Student: The target is a DUF2087 domain-containing protein from Pseudolysinimonas: MPVPDESVRRFLVRGEDTIDRYPRRQTDRRMLLQWIADRTFPPGEPALTESEVNGRLYRYSEDVAVLRRYLVDAGMLDRSSDGTAYRRILISVVE

The starting minibinder is: SSAIRRQAREYARSPEVISHQVKAIYRIAERLEREGDLEQLAKYLRYFLAYAEVYEERVSPEEKKKYPVSAEEIEKGRALLERLEQ

Predicted complex (target, then binder):
């Protein structure tokens, strides 16, 4: 289930994809994070390095490390035990 | 749950992807259980079991040797979901 753009718009800088503030409610935060993951990490890609993940995330946040950690915590990305590889996890928080 | 199963079948296109989904989602479920987030736990377990079902259907015995998953974890996840949905 895709996340509607309008459900996350209020958390973004007006007219941009940059996060203005993270939602305080967990349900809203998970929706924002899935919205980003669906746009950024399509299913079926090979594992990405941390640098590659960061490179894709800069359009959404200056603090990519925080965003990356939130994506892992929300189950949008899986980080390998040695920290060298990231892969998209295919779930939906909508519904 | 039919939407979850349909989504898992659509996205789980290769033995590598299927096995990764099974393993990765279970780790998240373990964390959610430790945190006590039972609503999200049940949702993640439904995804976990949907991917486990795809794995059993599509991954051959030879491929299972290359991309193994834990039968023990699958059994645990199934039992836990049954308890949550009672």
């Amino acid at each position: 289930m895709p996340v509607p753009d309008e459900s996350v718009r209020r958390f973004l800088v007006r007219g941009e994809d940059t996060i203005d503030r993270y939602p305080r409610r967990q349900t809203d935060r998970r929706m924002l994070l899935q919205w980003i993951a669906d746009r950024t990490f399509p299913p079926g890609e090979p594992a990405l390095t941390e640098s590659e993940v960061n490179g894709r995330l800069y359009r959404y946040s200056e603090d990519v490390a925080v965003l990356r950690r939130y994506l892992v915590d929300a189950g949008m990305l899986d980080r390998s035990s040695d920290g060298t590889a990231y892969r998209r996890i295919l779930i939906s928080v909508v519904e | 749950s039919s939407a979850i199963r349909r989504q898992a079948r659509e996205y789980a296109r290769s033995p590598e992807v299927i096995s990764h989904q099974v393993k990765a989602i279970y780790r998240i479920a373990e964390r959610l259980e430790r945190e006590g987030d039972l609503e999200q736990l049940a949702k993640y377990l439904r995804y976990f079991l949907a991917y486990a079902e795809v794995y059993e259907e599509r991954v051959s015995p030879e491929e299972k040797k290359k991309y193994p998953v834990s039968a023990e974890e699958i059994e645990k996840g199934r039992a836990l979901l049954e308890r949550l949905e009672q």

Tutor: The structures and the effects of every mutation are computed predictions, not measurements.

Student: The binder's Ala24 rests against target Asp78 and Ile89, and its Arg27 forms a salt bridge with that aspartate. Do glutamate in place of Ala24 and tyrosine in place of Arg27 improve predicted recognition?

Tutor: No, it worsens sharply, leaving no reliable binding arrangement. Adding a negative charge beside target Asp78 while removing its positive partner is probably unfavorable. The starting design remains the baseline.

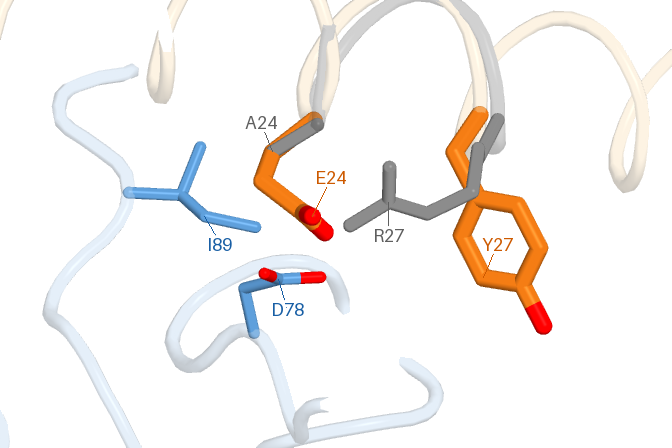
Glutamate and tyrosine replacing binder Ala24 and Arg27, overlaid on the earlier pose near Asp78 and Ile89, with old side chains gray, new ones orange and target residues blue. These views use one predicted model apiece and draw its polar contacts as dashes; the text counts only contacts that most of the models share.

Student: Binder Tyr11 touches target Pro43 and Leu90. Would glutamate in its place help or hurt?

Tutor: Hurt badly, by prediction, with no dependable docking. A charged carboxylate likely suits those nonpolar neighbors less than a ring does.

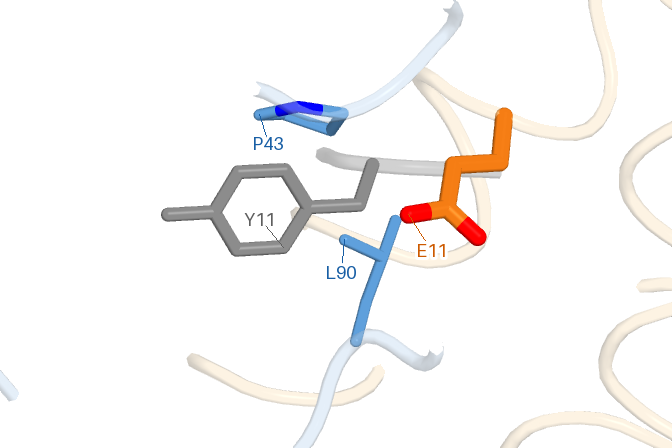
Glutamate replacing binder Tyr11, overlaid on the earlier pose near target Pro43 and Leu90.

Student: Binder His20 hydrogen-bonds to target Asp78 and lies against it and Arg87. Binder Tyr47 touches target Ile91 and hydrogen-bonds to Ser92's backbone. True or false: tyrosine in place of His20 plus phenylalanine in place of Tyr47 weakens predicted binding.

Tutor: True, greatly, and placement becomes uncertain. Either mutation could cost a hydrogen bond.

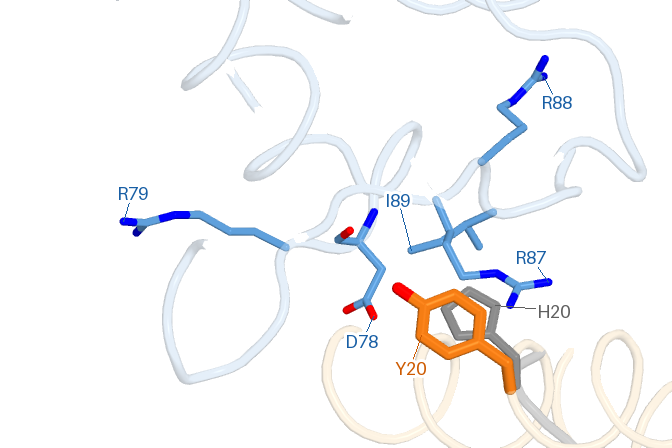
Tyrosine replacing binder His20, overlaid on the earlier pose near target Asp78 and Arg87.

Student: Binder Ile25 contacts target Ile89 and Ile91. Does methionine there, with alanine in place of His20, improve recognition?

Tutor: No, predicted recognition is far worse, with no convincing complex. Alanine cannot keep histidine's hydrogen bond, though methionine may share the blame.

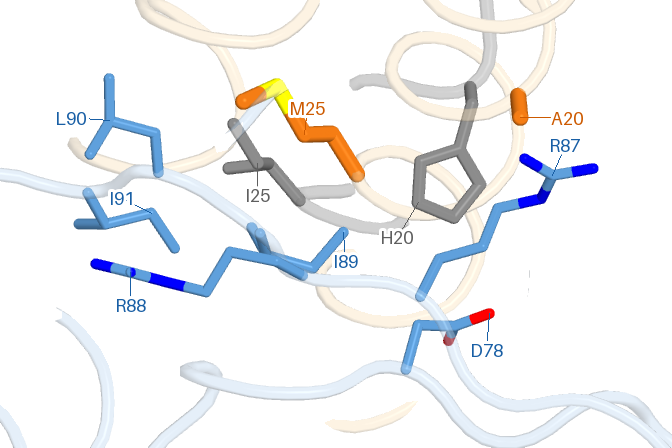
Alanine and methionine replacing binder His20 and Ile25, near target Asp78, Ile89 and Ile91.

Student: Binder Glu16 forms a salt bridge with target Arg87. Would aspartate in its place help or hurt?

Tutor: Help greatly, in the prediction, so this becomes the baseline. The bridge persists, and binder Lys43 gains another with target Glu95. Perhaps the shorter side chain holds the same charge in a better position.

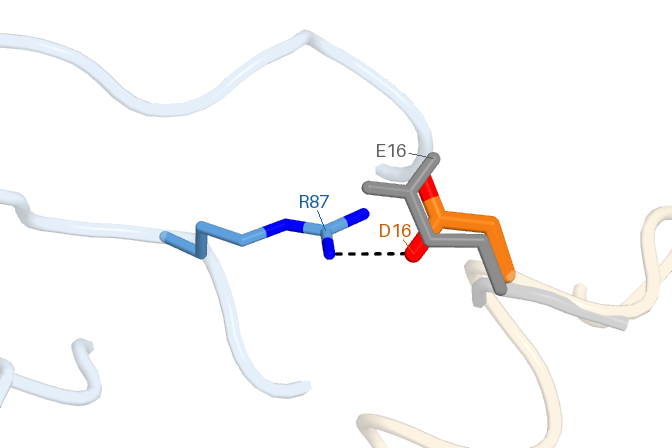
Aspartate replacing binder Glu16, beside target Arg87.

Student: True or false: with phenylalanine in place of His20, which hydrogen-bonds to target Asp78, the mutant is expected to bind less well than the new baseline.

Tutor: True, much less well, and no trustworthy fit emerges. A ring without histidine's polar nitrogens seems insufficient.

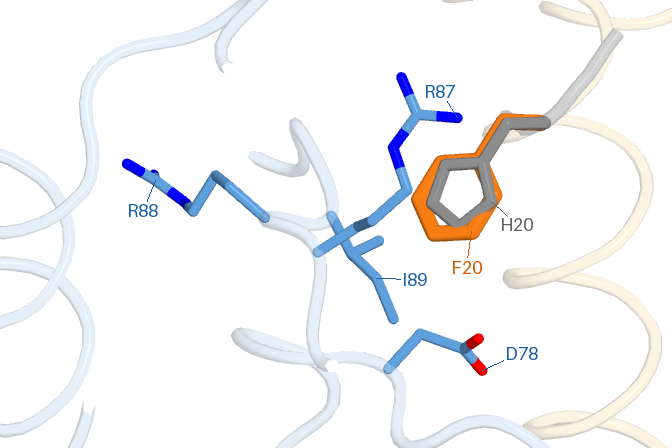
Phenylalanine replacing binder His20, near target Asp78 and Arg87.

Student: Does lysine in place of His20, against target Asp78 and Arg87, improve recognition?

Tutor: No, modelled recognition falls steeply, and the docking is unresolved. Lysine could pair with aspartate, but it lacks the compact ring and may repel the arginine.

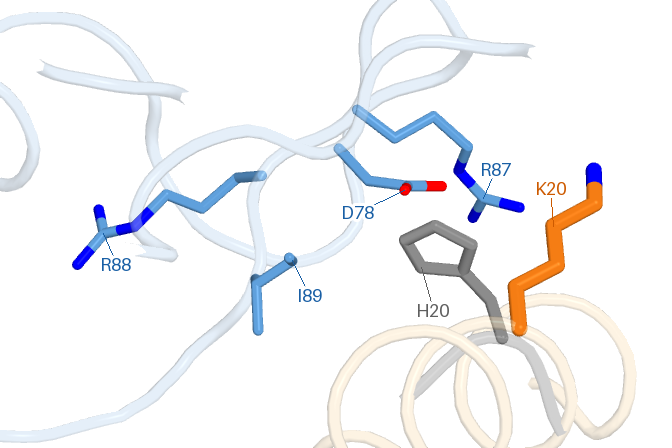
Lysine replacing binder His20, overlaid on the earlier pose near target Asp78 and Arg87.

Student: Binder Ile25 touches target Ile89 and Ile91, while binder Tyr44 touches target Ile91 and hydrogen-bonds to Ala74's backbone. Would phenylalanine in place of both help or hurt?

Tutor: Help, by prediction, and both are kept. Binder Phe25 covers target Ile89, Leu90 and Ile91, and binder Phe44 meets target Gly75 and Ile91. The binder's Ile28 and Lys43 also gain packing. Better nonpolar coverage may outweigh the losses, which include hydrogen bonds to the target backbone at Ala74, Leu90 and Val93.

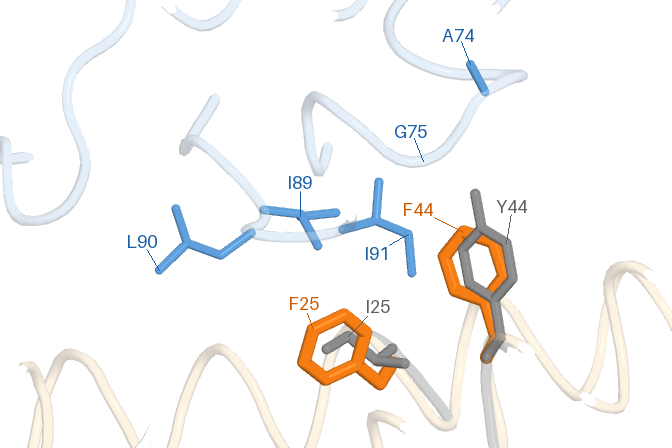
Phenylalanines replacing binder Ile25 and Tyr44, near target Gly75, Ile89, Leu90 and Ile91.

Student: True or false: arginine in place of Ala24, which sits against target Asp78 and Ile89, weakens predicted binding.

Tutor: True, severely, with no credible arrangement. Despite the attractive charge nearby, there is probably too little room.

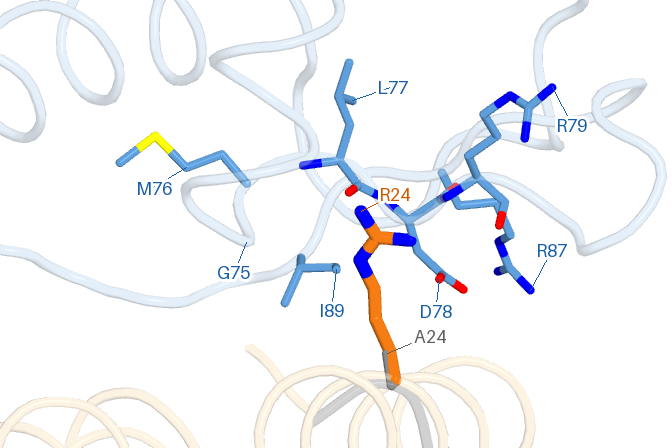
Arginine replacing binder Ala24, overlaid on the earlier pose near target Asp78 and Ile89.

Student: Binder Tyr11 contacts target Pro43 and Leu90, and binder Asp16 pairs with target Arg87. Do asparagine in place of Tyr11 and glutamate in place of Asp16 improve recognition?

Tutor: No, computed recognition is much worse. The salt bridge survives, but binder Asn11 reaches only target Leu90, and the binder's Phe25 and Ile28 lose some packing. Losing the ring and undoing the helpful aspartate could both matter.

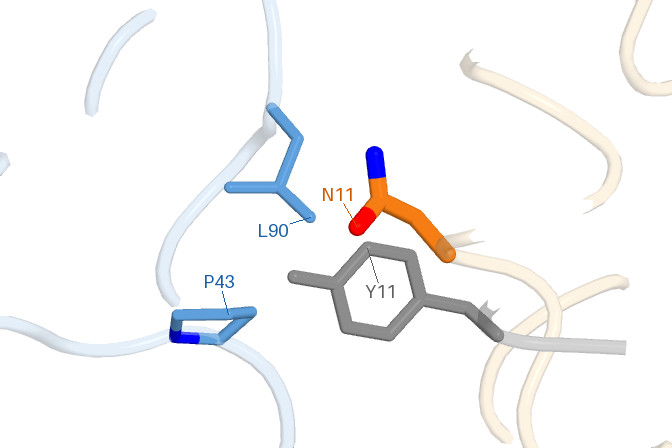
Asparagine replacing binder Tyr11, near target Pro43 and Leu90.

Student: Would methionine in place of Asp16, the partner of target Arg87, help or hurt?

Tutor: It is predicted to hurt greatly, leaving the binder's position doubtful. Methionine is uncharged, so the missing salt bridge is the likely cause.

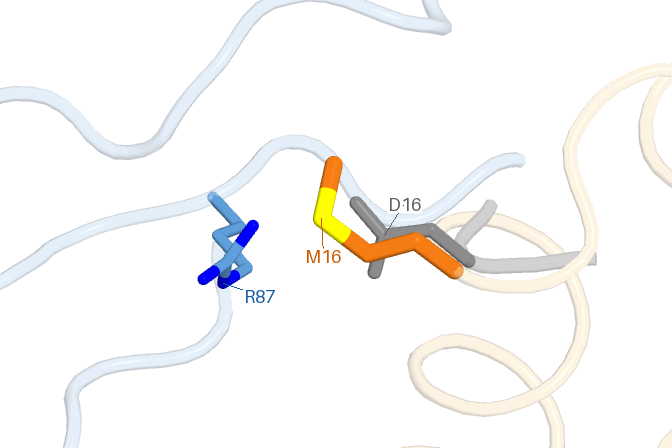
Methionine replacing binder Asp16, beside target Arg87.

Student: Binder Gln40 leans on target Arg30. True or false: with methionine in its place, the mutant binds less well.

Tutor: False; it is predicted to bind better and becomes the baseline. Methionine keeps the contact, and binder Asp37 gains a salt bridge to the same arginine. A flexible nonpolar chain may suit arginine's hydrocarbon stem.

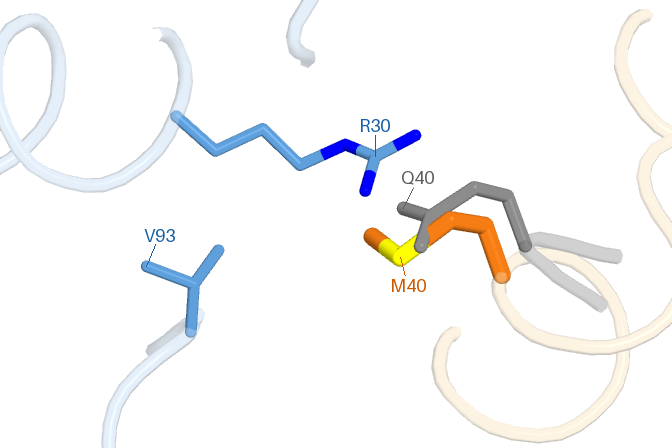
Methionine replacing binder Gln40, near target Arg30 and Val93.

Student: Binder His20 and Ala24 both touch target Asp78. Do phenylalanine in place of His20 and leucine in place of Ala24 improve recognition?

Tutor: No, predicted recognition drops heavily, without a reliable complex. That phenylalanine was already damaging alone, so leucine's share is unknown.

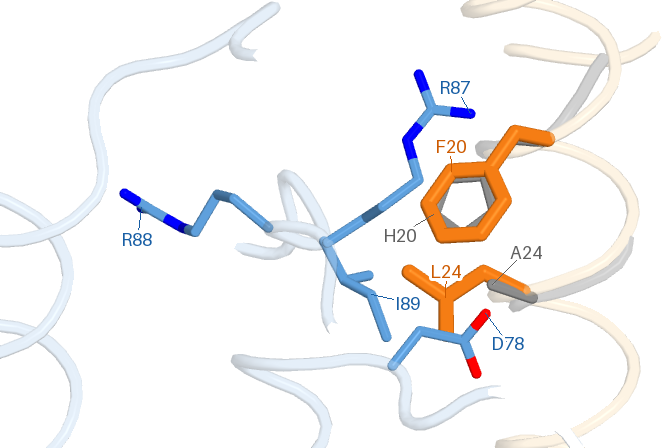
Phenylalanine and leucine replacing binder His20 and Ala24, overlaid on the earlier pose near target Asp78, Arg87 and Ile89.

Student: Binder Ala3 has no consistent target contact, and binder Ile28 sits against target Gly75. Would arginine in place of Ala3 and valine in place of Ile28 help or hurt?

Tutor: Help, as modelled, and both join the baseline. Binder Arg3 forms a salt bridge with target Glu95, while valine keeps the glycine contact. The added charge pair is a plausible reason, but the two effects cannot be separated.

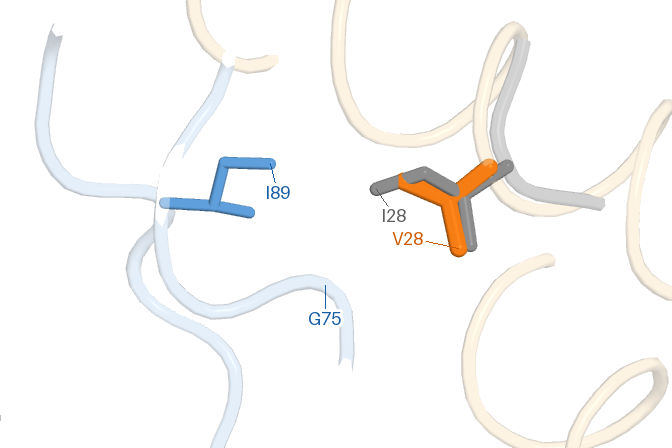
Valine replacing binder Ile28, near target Gly75 and Ile89.

Student: Binder Gln7 hydrogen-bonds to target Leu90's backbone, and binder Met40 touches target Arg30. True or false: arginine in place of Gln7 plus leucine in place of Met40 weakens predicted binding.

Tutor: True, by a wide margin. Leucine still meets target Arg30, but binder Arg7 only grazes target Met1, and binder Val17 leaves target Gly44. The lost backbone bond may outweigh contacts gained elsewhere, though leucine's branching could also matter.

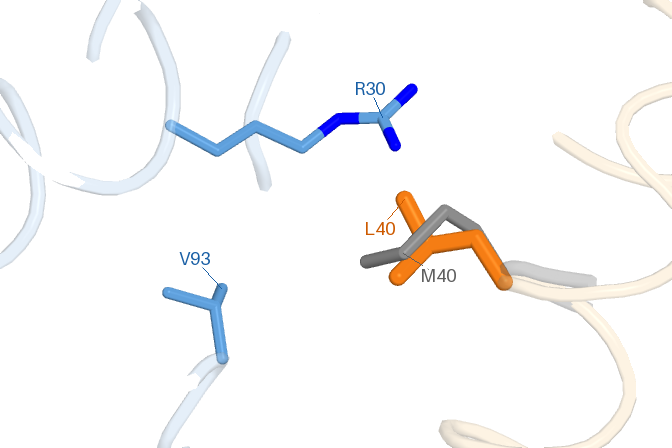
Leucine replacing binder Met40, near target Arg30 and Val93.

Student: Binder Lys43 touches the target's Ile91, hydrogen-bonds to its Ser92 backbone and pairs with its Glu95. Does arginine in place of Lys43 improve recognition?

Tutor: No; predicted recognition is about the same, so lysine stays. Arginine keeps those contacts and adds target Val93, while binder Tyr47 loses its bond to target Ser92. Either long, positive side chain appears to serve.

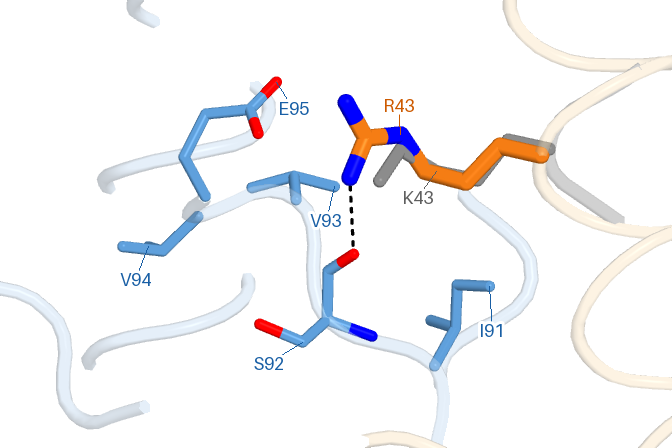
Arginine replacing binder Lys43, near target Ile91, Ser92, Val93 and Glu95.

Student: Binder Arg27 forms a salt bridge with target Asp78. Would tryptophan in its place help or hurt?

Tutor: Hurt considerably, in the prediction. Tryptophan touches the aspartate, but the binder shifts, its Gln7 losing the bond to target Leu90 and its Ala24 parting from target Asp78. The charge pair probably helps hold the helix in position.

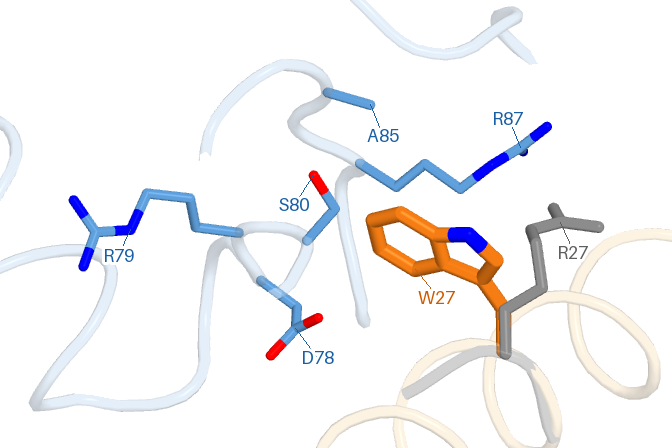
Tryptophan replacing binder Arg27 near target Asp78, with the old binder overlaid on the new pose.

Student: Which design comes out best overall?

Tutor: The one carrying Arg3, Asp16, Phe25, Val28, Met40 and Phe44. It has a confidently modelled interface and is predicted to bind far better than the start: SSRIRRQAREYARSPDVISHQVKAFYRVAERLEREGDLEMLAKFLRYFLAYAEVYEERVSPEEKKKYPVSAEEIEKGRALLERLEQ

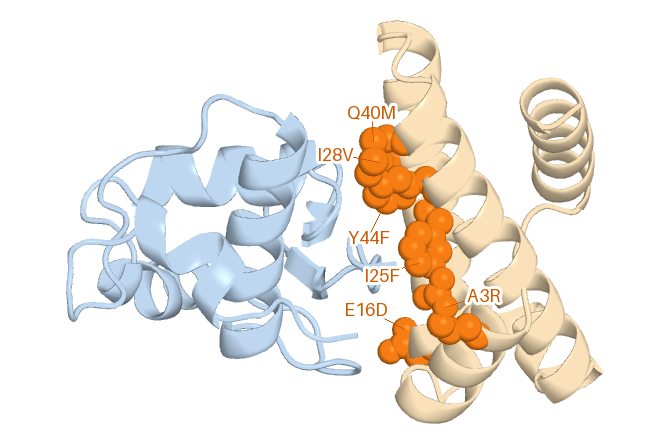
The final complex, with the target pale blue, the binder pale orange and side chains that differ from the start as orange spheres.

Student: What does this target want from a binder?

Tutor: Around target Asp78 and Arg87, the predictions favor a precise fit from the binder's second helix: a short acid at 16, histidine at 20, tiny alanine at 24 and arginine at 27.

Along the target loop from Ile89 to Ile91, they favor aromatic rings at binder positions 25, 44, 47 and 51, with binder Gln7 and Gln21 hydrogen-bonding to the backbone. Nearby, binder Tyr11 covers target Pro43. At the edges, they favor positive side chains at binder positions 43 and possibly 3 for target Glu95, and binder Met40 and Asp37 for target Arg30.

They argue against replacing the binder's His20, crowding position 24, removing the charges at 16 or 27, or putting an acid at 11.